# Antibody variants against small ribosomal subunit protein bS18

Target sequence: MPRKPDRKPAKDRPNPLDRAGITYIDYKDTELLRKFISDRGKIRSRRVTRVSSQQQRQLARAIKNAREMALLPYATR

Starting Fv, with heavy (HC) and light (LC) chains each numbered sequentially: VH: EVKLQESGGGLVQPGGSMKLSCVASGFTFSEHWMSWVRQSPEKGLEWVAEIVNKKYNYATHYAESVKGKFIISRDDSKSRLYLQMNSLRAEDTGIYYCVLNGRVYTLGPYWGQGTSVTVSS VL: DIQLTQSPAFMAASPGEKVTITCSVSSSVLLMVVHWYQQKSETSPKPWIYGTSNLASGVPVRFSGSGSGTSYSLTISSMEAEDAATYYCQQQMEVPVTFGGGTKLEIK

Structure prediction before any mutation:
Amino acid sequence: MPRKPDRKPAKDRPNPLDRAGITYIDYKDTELLRKFISDRGKIRSRRVTRVSSQQQRQLARAIKNAREMALLPYATR
Amino acid sequence: EVKLQESGGGLVQPGGSMKLSCVASGFTFSEHWMSWVRQSPEKGLEWVAEIVNKKYNYATHYAESVKGKFIISRDDSKSRLYLQMNSLRAEDTGIYYCVLNGRVYTLGPYWGQGTSVTVSS
Amino acid sequence: DIQLTQSPAFMAASPGEKVTITCSVSSSVLLMVVHWYQQKSETSPKPWIYGTSNLASGVPVRFSGSGSGTSYSLTISSMEAEDAATYYCQQQMEVPVTFGGGTKLEIK
């Protein structure tokens, strides 16, 4: 009796932004944005952040805006 | 103003069943994840269950100690949270709180006043 | 599962004394934060500090929260009699959601 096909896929690991209830990613919230930037200043990949592709695009956009407004540094080498 | 009001607690014999209810107001209930947390002198604060919103298909998660016995549910149209408790044992005795899961950076969690559940032989 | 270990389990402080209560998290995840609750006798737990460092409405500014990774703390800069209570930490970033065992703080 096959029961696997009738089940919805189990969720992978919890999405950190969803668990935190963060629906809008504000470029002025540099404490939040820094959590998604490596020690070298590069934006962490989705494999590390585990957020959705839409959320990753929002993060990248917010980080870019924060850098242009001199709130965050640009990446180093 | 966020308000959460639990009801449905009381005295029940071991093996019995009870359904708790929580009425919510002051926020958009359907957009938030909700939980039940209980407290007893022996175990302190213990998370019991959570139910997520429609975006995540109302997924539920349970503490191992209640899995298979308790069923969390919600009615977004009435802004109500429920906990069906079955096969009750003495260790299920405690104060049960309805909890609005907080948004960790913008809105803290909110708790109701609690409803007392006593499982007595 | 992520365990929260509070230290100390019990302490007493004189009025005006600085108080620090710690919450150790057995493993950390991205965006790990700790919430703190104050509970007085015969009342429900009250949200006290959320998101590690944000004071809940009505909480005196002598309270502060800090921490990251696996180490978090609640600090009272100057103890007052009304601060005597039990304090609990909580994480909700991983299932099962877990609480610390509590720190009972008394006034000397």

All structures and rankings here come from computational predictions of the interface, and none was measured.

## HC Tyr56Arg

HC Tyr56, in CDR-H2, lay against target Asp18 and hydrogen-bonded to it. With arginine there, the variant ranked better than the starting design and became the parent. Arginine kept the contact and formed a salt bridge, so a basic hydrogen-bond donor probably suited this carboxylate better than the phenol had.

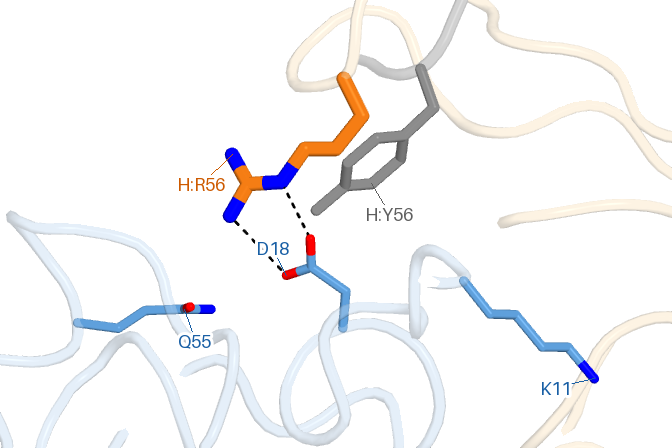
HC Tyr56Arg, with the old side chain in gray, the new one in orange, and target Lys11, Asp18 and Gln55 in blue. Throughout, dashed lines are the polar contacts of just the one model drawn; the discussion ignores those that don't recur across predictions.

## LC Met93Glu

LC Met93, in CDR-L3, rested against target Pro16, Arg19 and Ala20. Glutamate ranked worse than the parent. It only grazed target Pro14, Arg19 and Ala20. Although HC Arg103 gained contact with target Ala20, HC Arg56 and HC Val104 lost packing, and LC Gln92 lost its hydrogen bond to the target Arg19 backbone. A carboxylate was probably a poor substitute for methionine on this largely nonpolar patch.

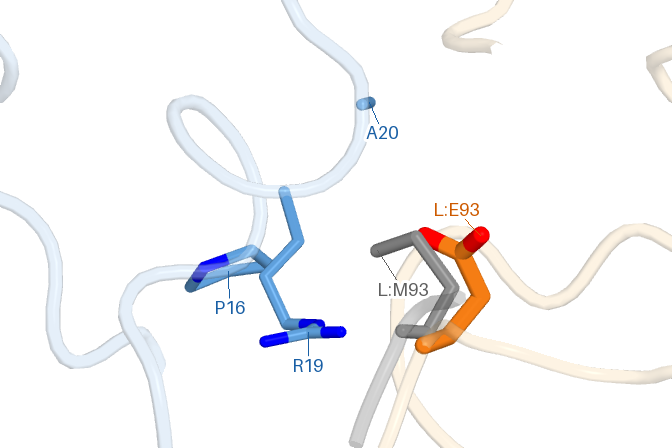
LC Met93Glu beside target Pro16, Arg19 and Ala20.

## HC Val104Phe

In CDR-H3, HC Val104 touched target Ala20, and their backbones shared a hydrogen bond. The phenylalanine variant ranked lower. Both interactions survived, but the binding pose shifted, suggesting that the larger ring could not fit without moving the antibody.

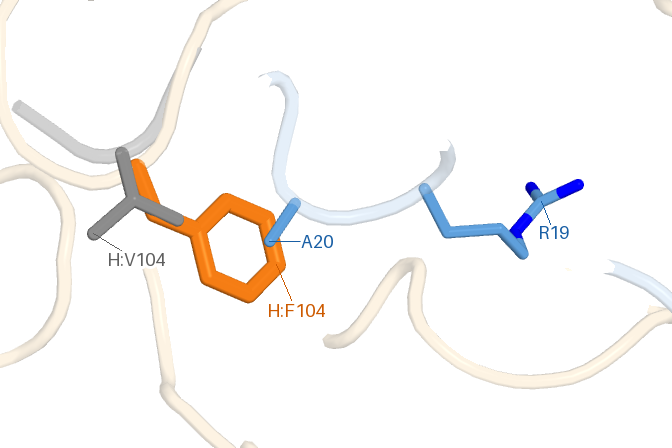
HC Val104Phe with target Arg19 and Ala20.

## HC Trp33Tyr

The indole of HC Trp33, in CDR-H1, lay against target Asp18 and Arg19. Tyrosine left the ranking about the same, and the parent kept tryptophan. The smaller ring made only glancing contact with those residues, so close packing here apparently mattered little.

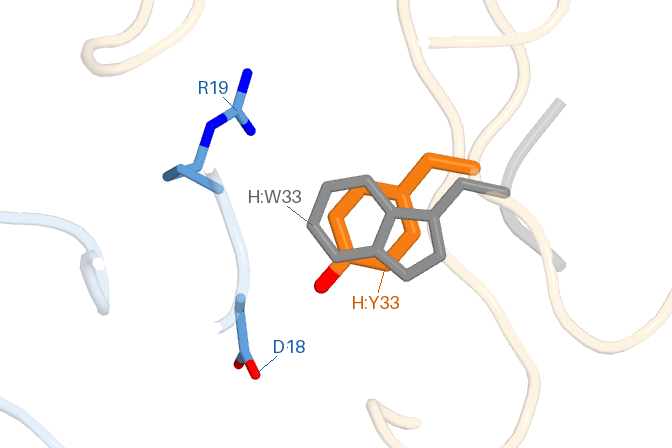
HC Trp33Tyr next to target Asp18 and Arg19.

## HC Arg56Phe

HC Arg56 contacted target Asp18 and formed a salt bridge with it. Replacing it with phenylalanine gave a variant that ranked worse. The ring still touched the aspartate, but the salt bridge was gone, as was the hydrogen bond from LC Gln92 to the target Arg19 backbone. The carboxylate seemed to need a polar partner as well as close contact.

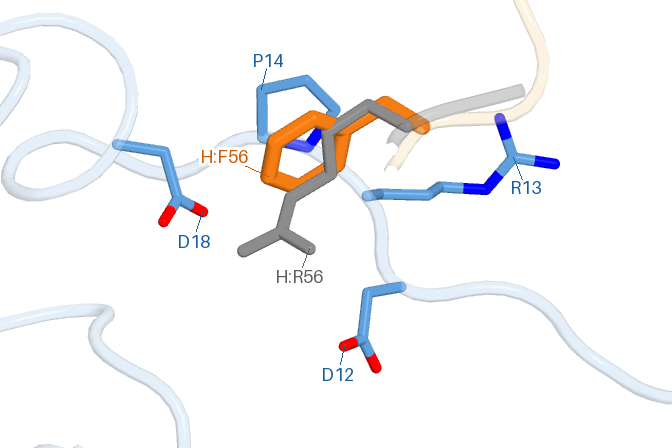
HC Arg56Phe, with the parent laid onto the new pose, near target Asp12, Arg13, Pro14 and Asp18.

## LC Leu31Ile

LC Leu31, in CDR-L1, nestled among target Pro16, Leu17, Leu32, Lys35 and Phe36, all in helices. Isoleucine ranked about level with the parent and was not carried forward. It no longer reached target Leu17 or Leu32 but kept the other contacts. A hydrophobic side chain of the same size appeared to be sufficient.

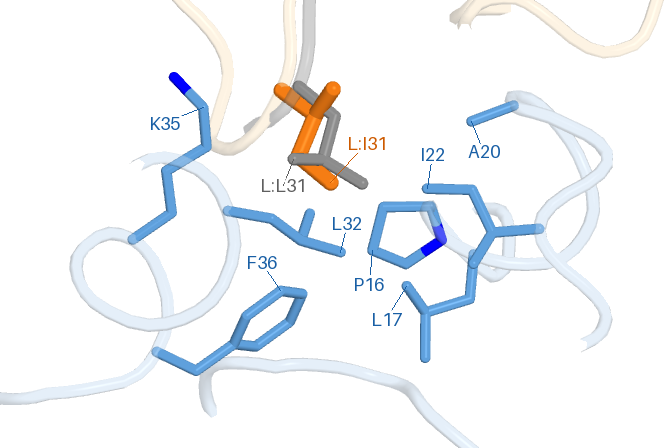
LC Leu31Ile among target residues including Pro16, Leu17, Leu32, Lys35 and Phe36.

## HC Tyr105Lys

HC Tyr105, in CDR-H3, leaned on Ile22 in a target loop. The lysine variant ranked higher and became the parent, now carrying HC Tyr56Arg + HC Tyr105Lys. Lysine preserved that contact and added a salt bridge to target Asp29, while HC Val104 also came to touch target Ile22. The gain probably reflected lysine's mixed character, with a hydrocarbon stem for the isoleucine and a charged tip for the aspartate.

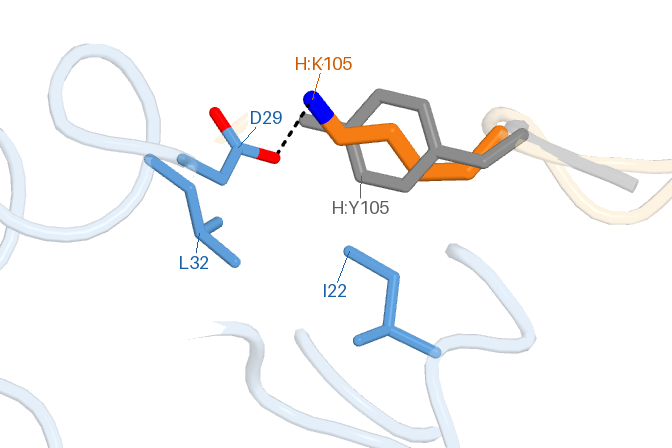
HC Tyr105Lys with target Ile22, Asp29 and Leu32.

## HC His32Phe

HC His32, in CDR-H1, had no lasting contact with the target. The ranking was essentially unchanged with phenylalanine, and histidine stayed. The new ring did not engage the target either, which likely explains why the mutation was neutral.

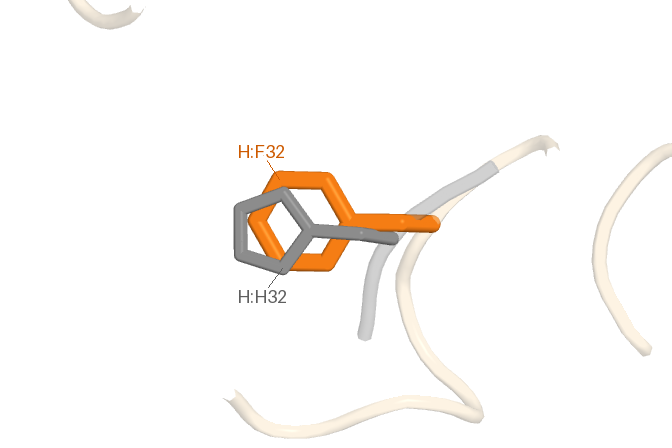
HC His32Phe, with no target residue near enough to draw.

## HC Val104Pro

HC Val104 now touched target Ala20 and Ile22 and retained its main-chain hydrogen bond with the alanine. Proline ranked worse. It still met target Ala20 but lost the hydrogen bond, and neither it nor HC Lys105 reached target Ile22. The bond from LC Gln92 to the target Arg19 backbone also disappeared. Proline lacks an amide hydrogen and restricts the main chain, either of which could have disrupted the backbone pairing.

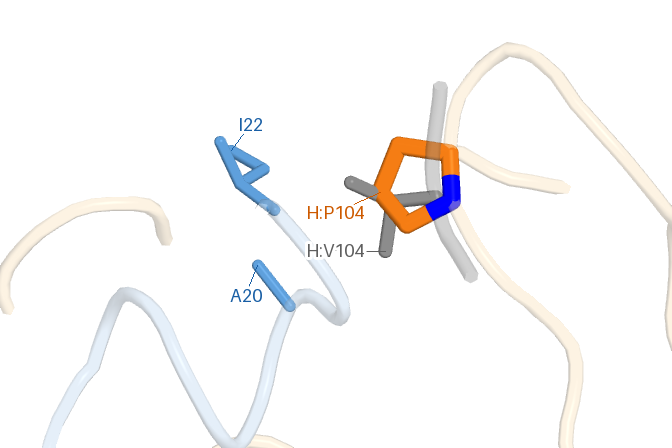
HC Val104Pro beside target Ala20 and Ile22.

## LC Gln92Asp

LC Gln92, in CDR-L3, hydrogen-bonded to target Arg19 through its own backbone and also bonded to that arginine's backbone. With aspartate, the variant ranked lower. The bond from its own backbone remained, but the one to the target backbone was lost, and HC Val104 parted from target Ile22. Aspartate is shorter and lacks glutamine's amide donor, which probably accounted for the missing bond.

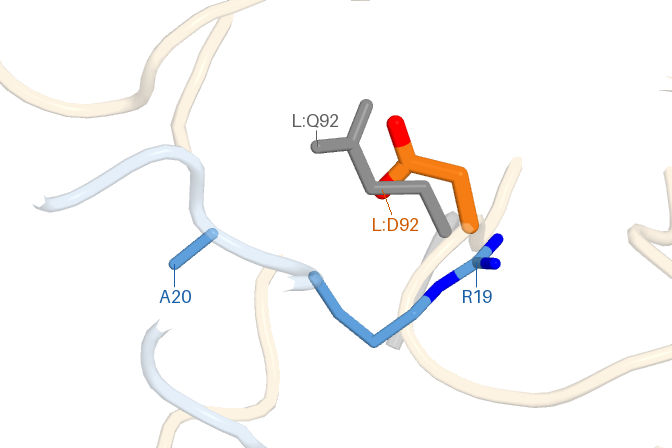
LC Gln92Asp with target Arg19 and Ala20.

## LC Leu31Lys

LC Leu31 still sat among target Pro16, Leu17, Leu32, Lys35 and Phe36. The lysine variant ranked far worse. No reliable binding pose was predicted, so its contacts could not be assigned. A plausible cause was the cost of burying a positive charge in a hydrophobic patch, close to the like charge of target Lys35.

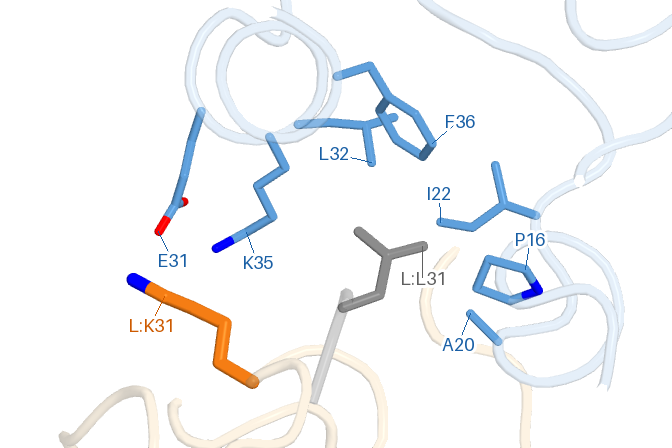
LC Leu31Lys laid onto the parent's pose, near target residues including Pro16, Leu32, Lys35 and Phe36.

## HC Gly108Pro

HC Gly108, in CDR-H3, made no persistent contact with the target. Proline ranked better, and this variant became the parent. The new residue had no steady contact either, so the contacts did not explain the gain. One possibility is that replacing flexible glycine helped hold the loop in a suitable shape.

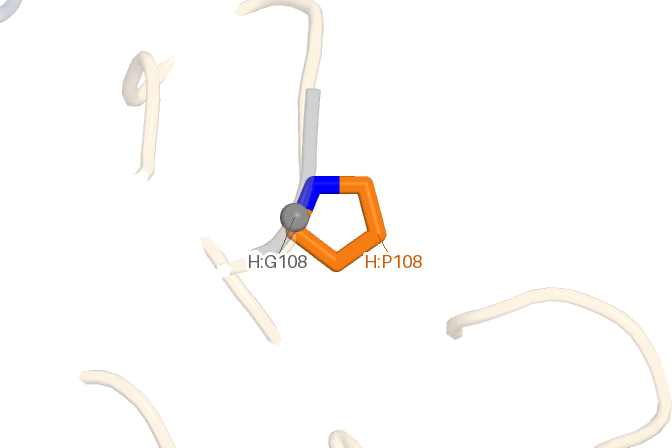
HC Gly108Pro, with no target residue close enough to show.

## LC Gln92Asp with HC Pro108 present

In the new parent, LC Gln92 made the same hydrogen bonds with target Arg19. Aspartate again ranked worse. The bond to the target backbone vanished as before, and this time both HC Val104 and HC Lys105 lost contact with target Ile22. The repeated result suggested that glutamine helped to seat the neighbouring CDR-H3 as well.

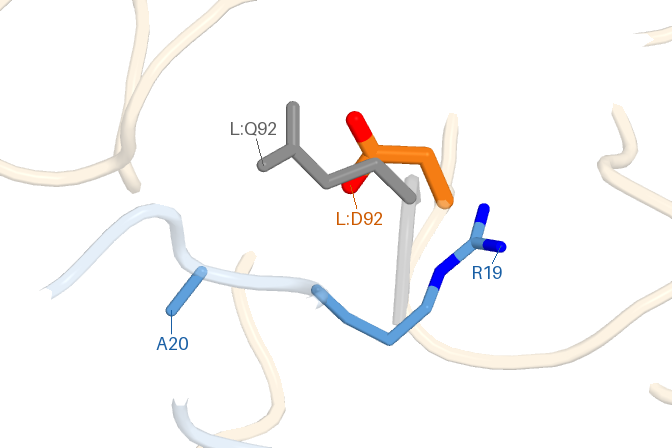
LC Gln92Asp alongside target Arg19 and Ala20.

## LC Ser28Gln

LC Ser28, in CDR-L1, did not consistently touch the target. Glutamine ranked about the same and was not adopted. Despite its greater length it found no stable partner on the target, presumably leaving the interface much as it was.

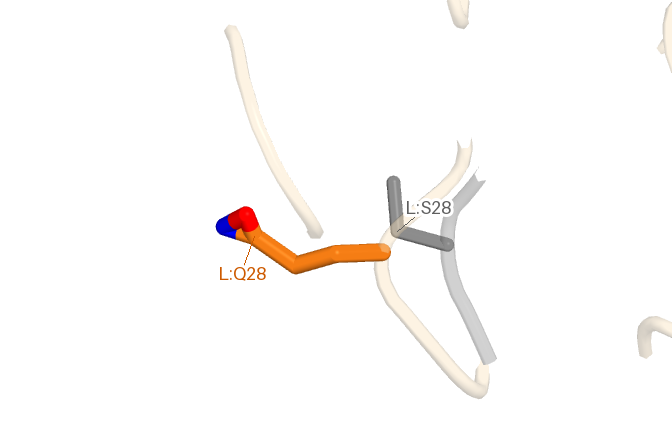
LC Ser28Gln, with no target residue within drawing range.

## HC Arg56His

HC Arg56 remained against target Asp18, joined to it by a salt bridge. The histidine variant ranked on a par with the parent, which kept arginine. Histidine touched the aspartate and hydrogen-bonded to it, so a salt bridge was apparently not essential. Tyrosine had made the same kinds of contact, and these alone did not explain why only histidine matched arginine.

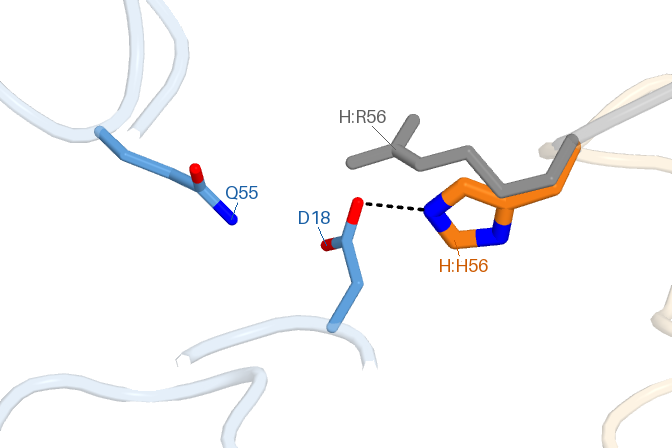
HC Arg56His with target Asp18 and Gln55.

## HC Tyr56Arg + HC Tyr105Lys + HC Gly108Pro

The best design overall carried these three mutations and ranked far better than the start. Its interface was predicted with moderate confidence.

Final sequences: VH: EVKLQESGGGLVQPGGSMKLSCVASGFTFSEHWMSWVRQSPEKGLEWVAEIVNKKRNYATHYAESVKGKFIISRDDSKSRLYLQMNSLRAEDTGIYYCVLNGRVKTLPPYWGQGTSVTVSS VL: DIQLTQSPAFMAASPGEKVTITCSVSSSVLLMVVHWYQQKSETSPKPWIYGTSNLASGVPVRFSGSGSGTSYSLTISSMEAEDAATYYCQQQMEVPVTFGGGTKLEIK

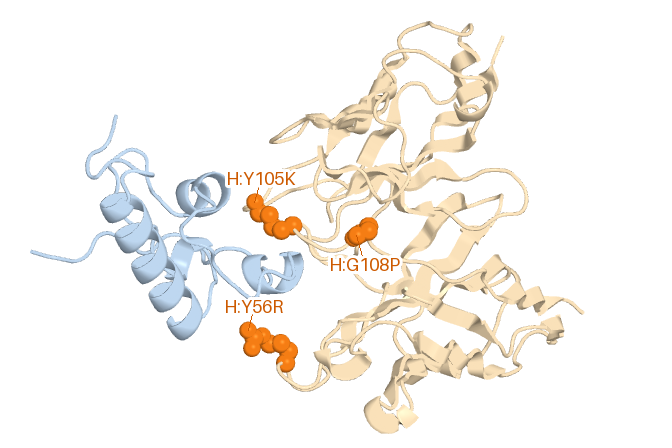
The whole final complex, with the target in pale blue, the binder in pale orange and the side chains that differ from the start as orange spheres.

## What this target wants from a binder

The predictions favored complementary partners for the target's acidic residues: arginine or histidine at HC 56 for Asp18, and lysine at HC 105 for Asp29. HC Glu50 and LC Glu94 formed salt bridges with target Arg19 and Arg13, respectively, although neither was varied.

On the target's helices, the predictions favored hydrophobic side chains, with leucine or isoleucine at LC 31 and methionine at LC 93. Either tryptophan or tyrosine served at HC 33. LC Leu30 lay against target Lys35, Phe36 and Thr49, and HC Arg103 against target Gly21, but their importance went untested.

The backbone of target Arg19 and Ala20 was best met by glutamine at LC 92 and a compact valine at HC 104. Away from the contacts, proline was preferred to glycine at HC 108.

The rankings argued against phenylalanine at HC 56, a bulky ring or proline at HC 104, acidic residues at LC 92 or LC 93 and, most strongly, lysine at LC 31.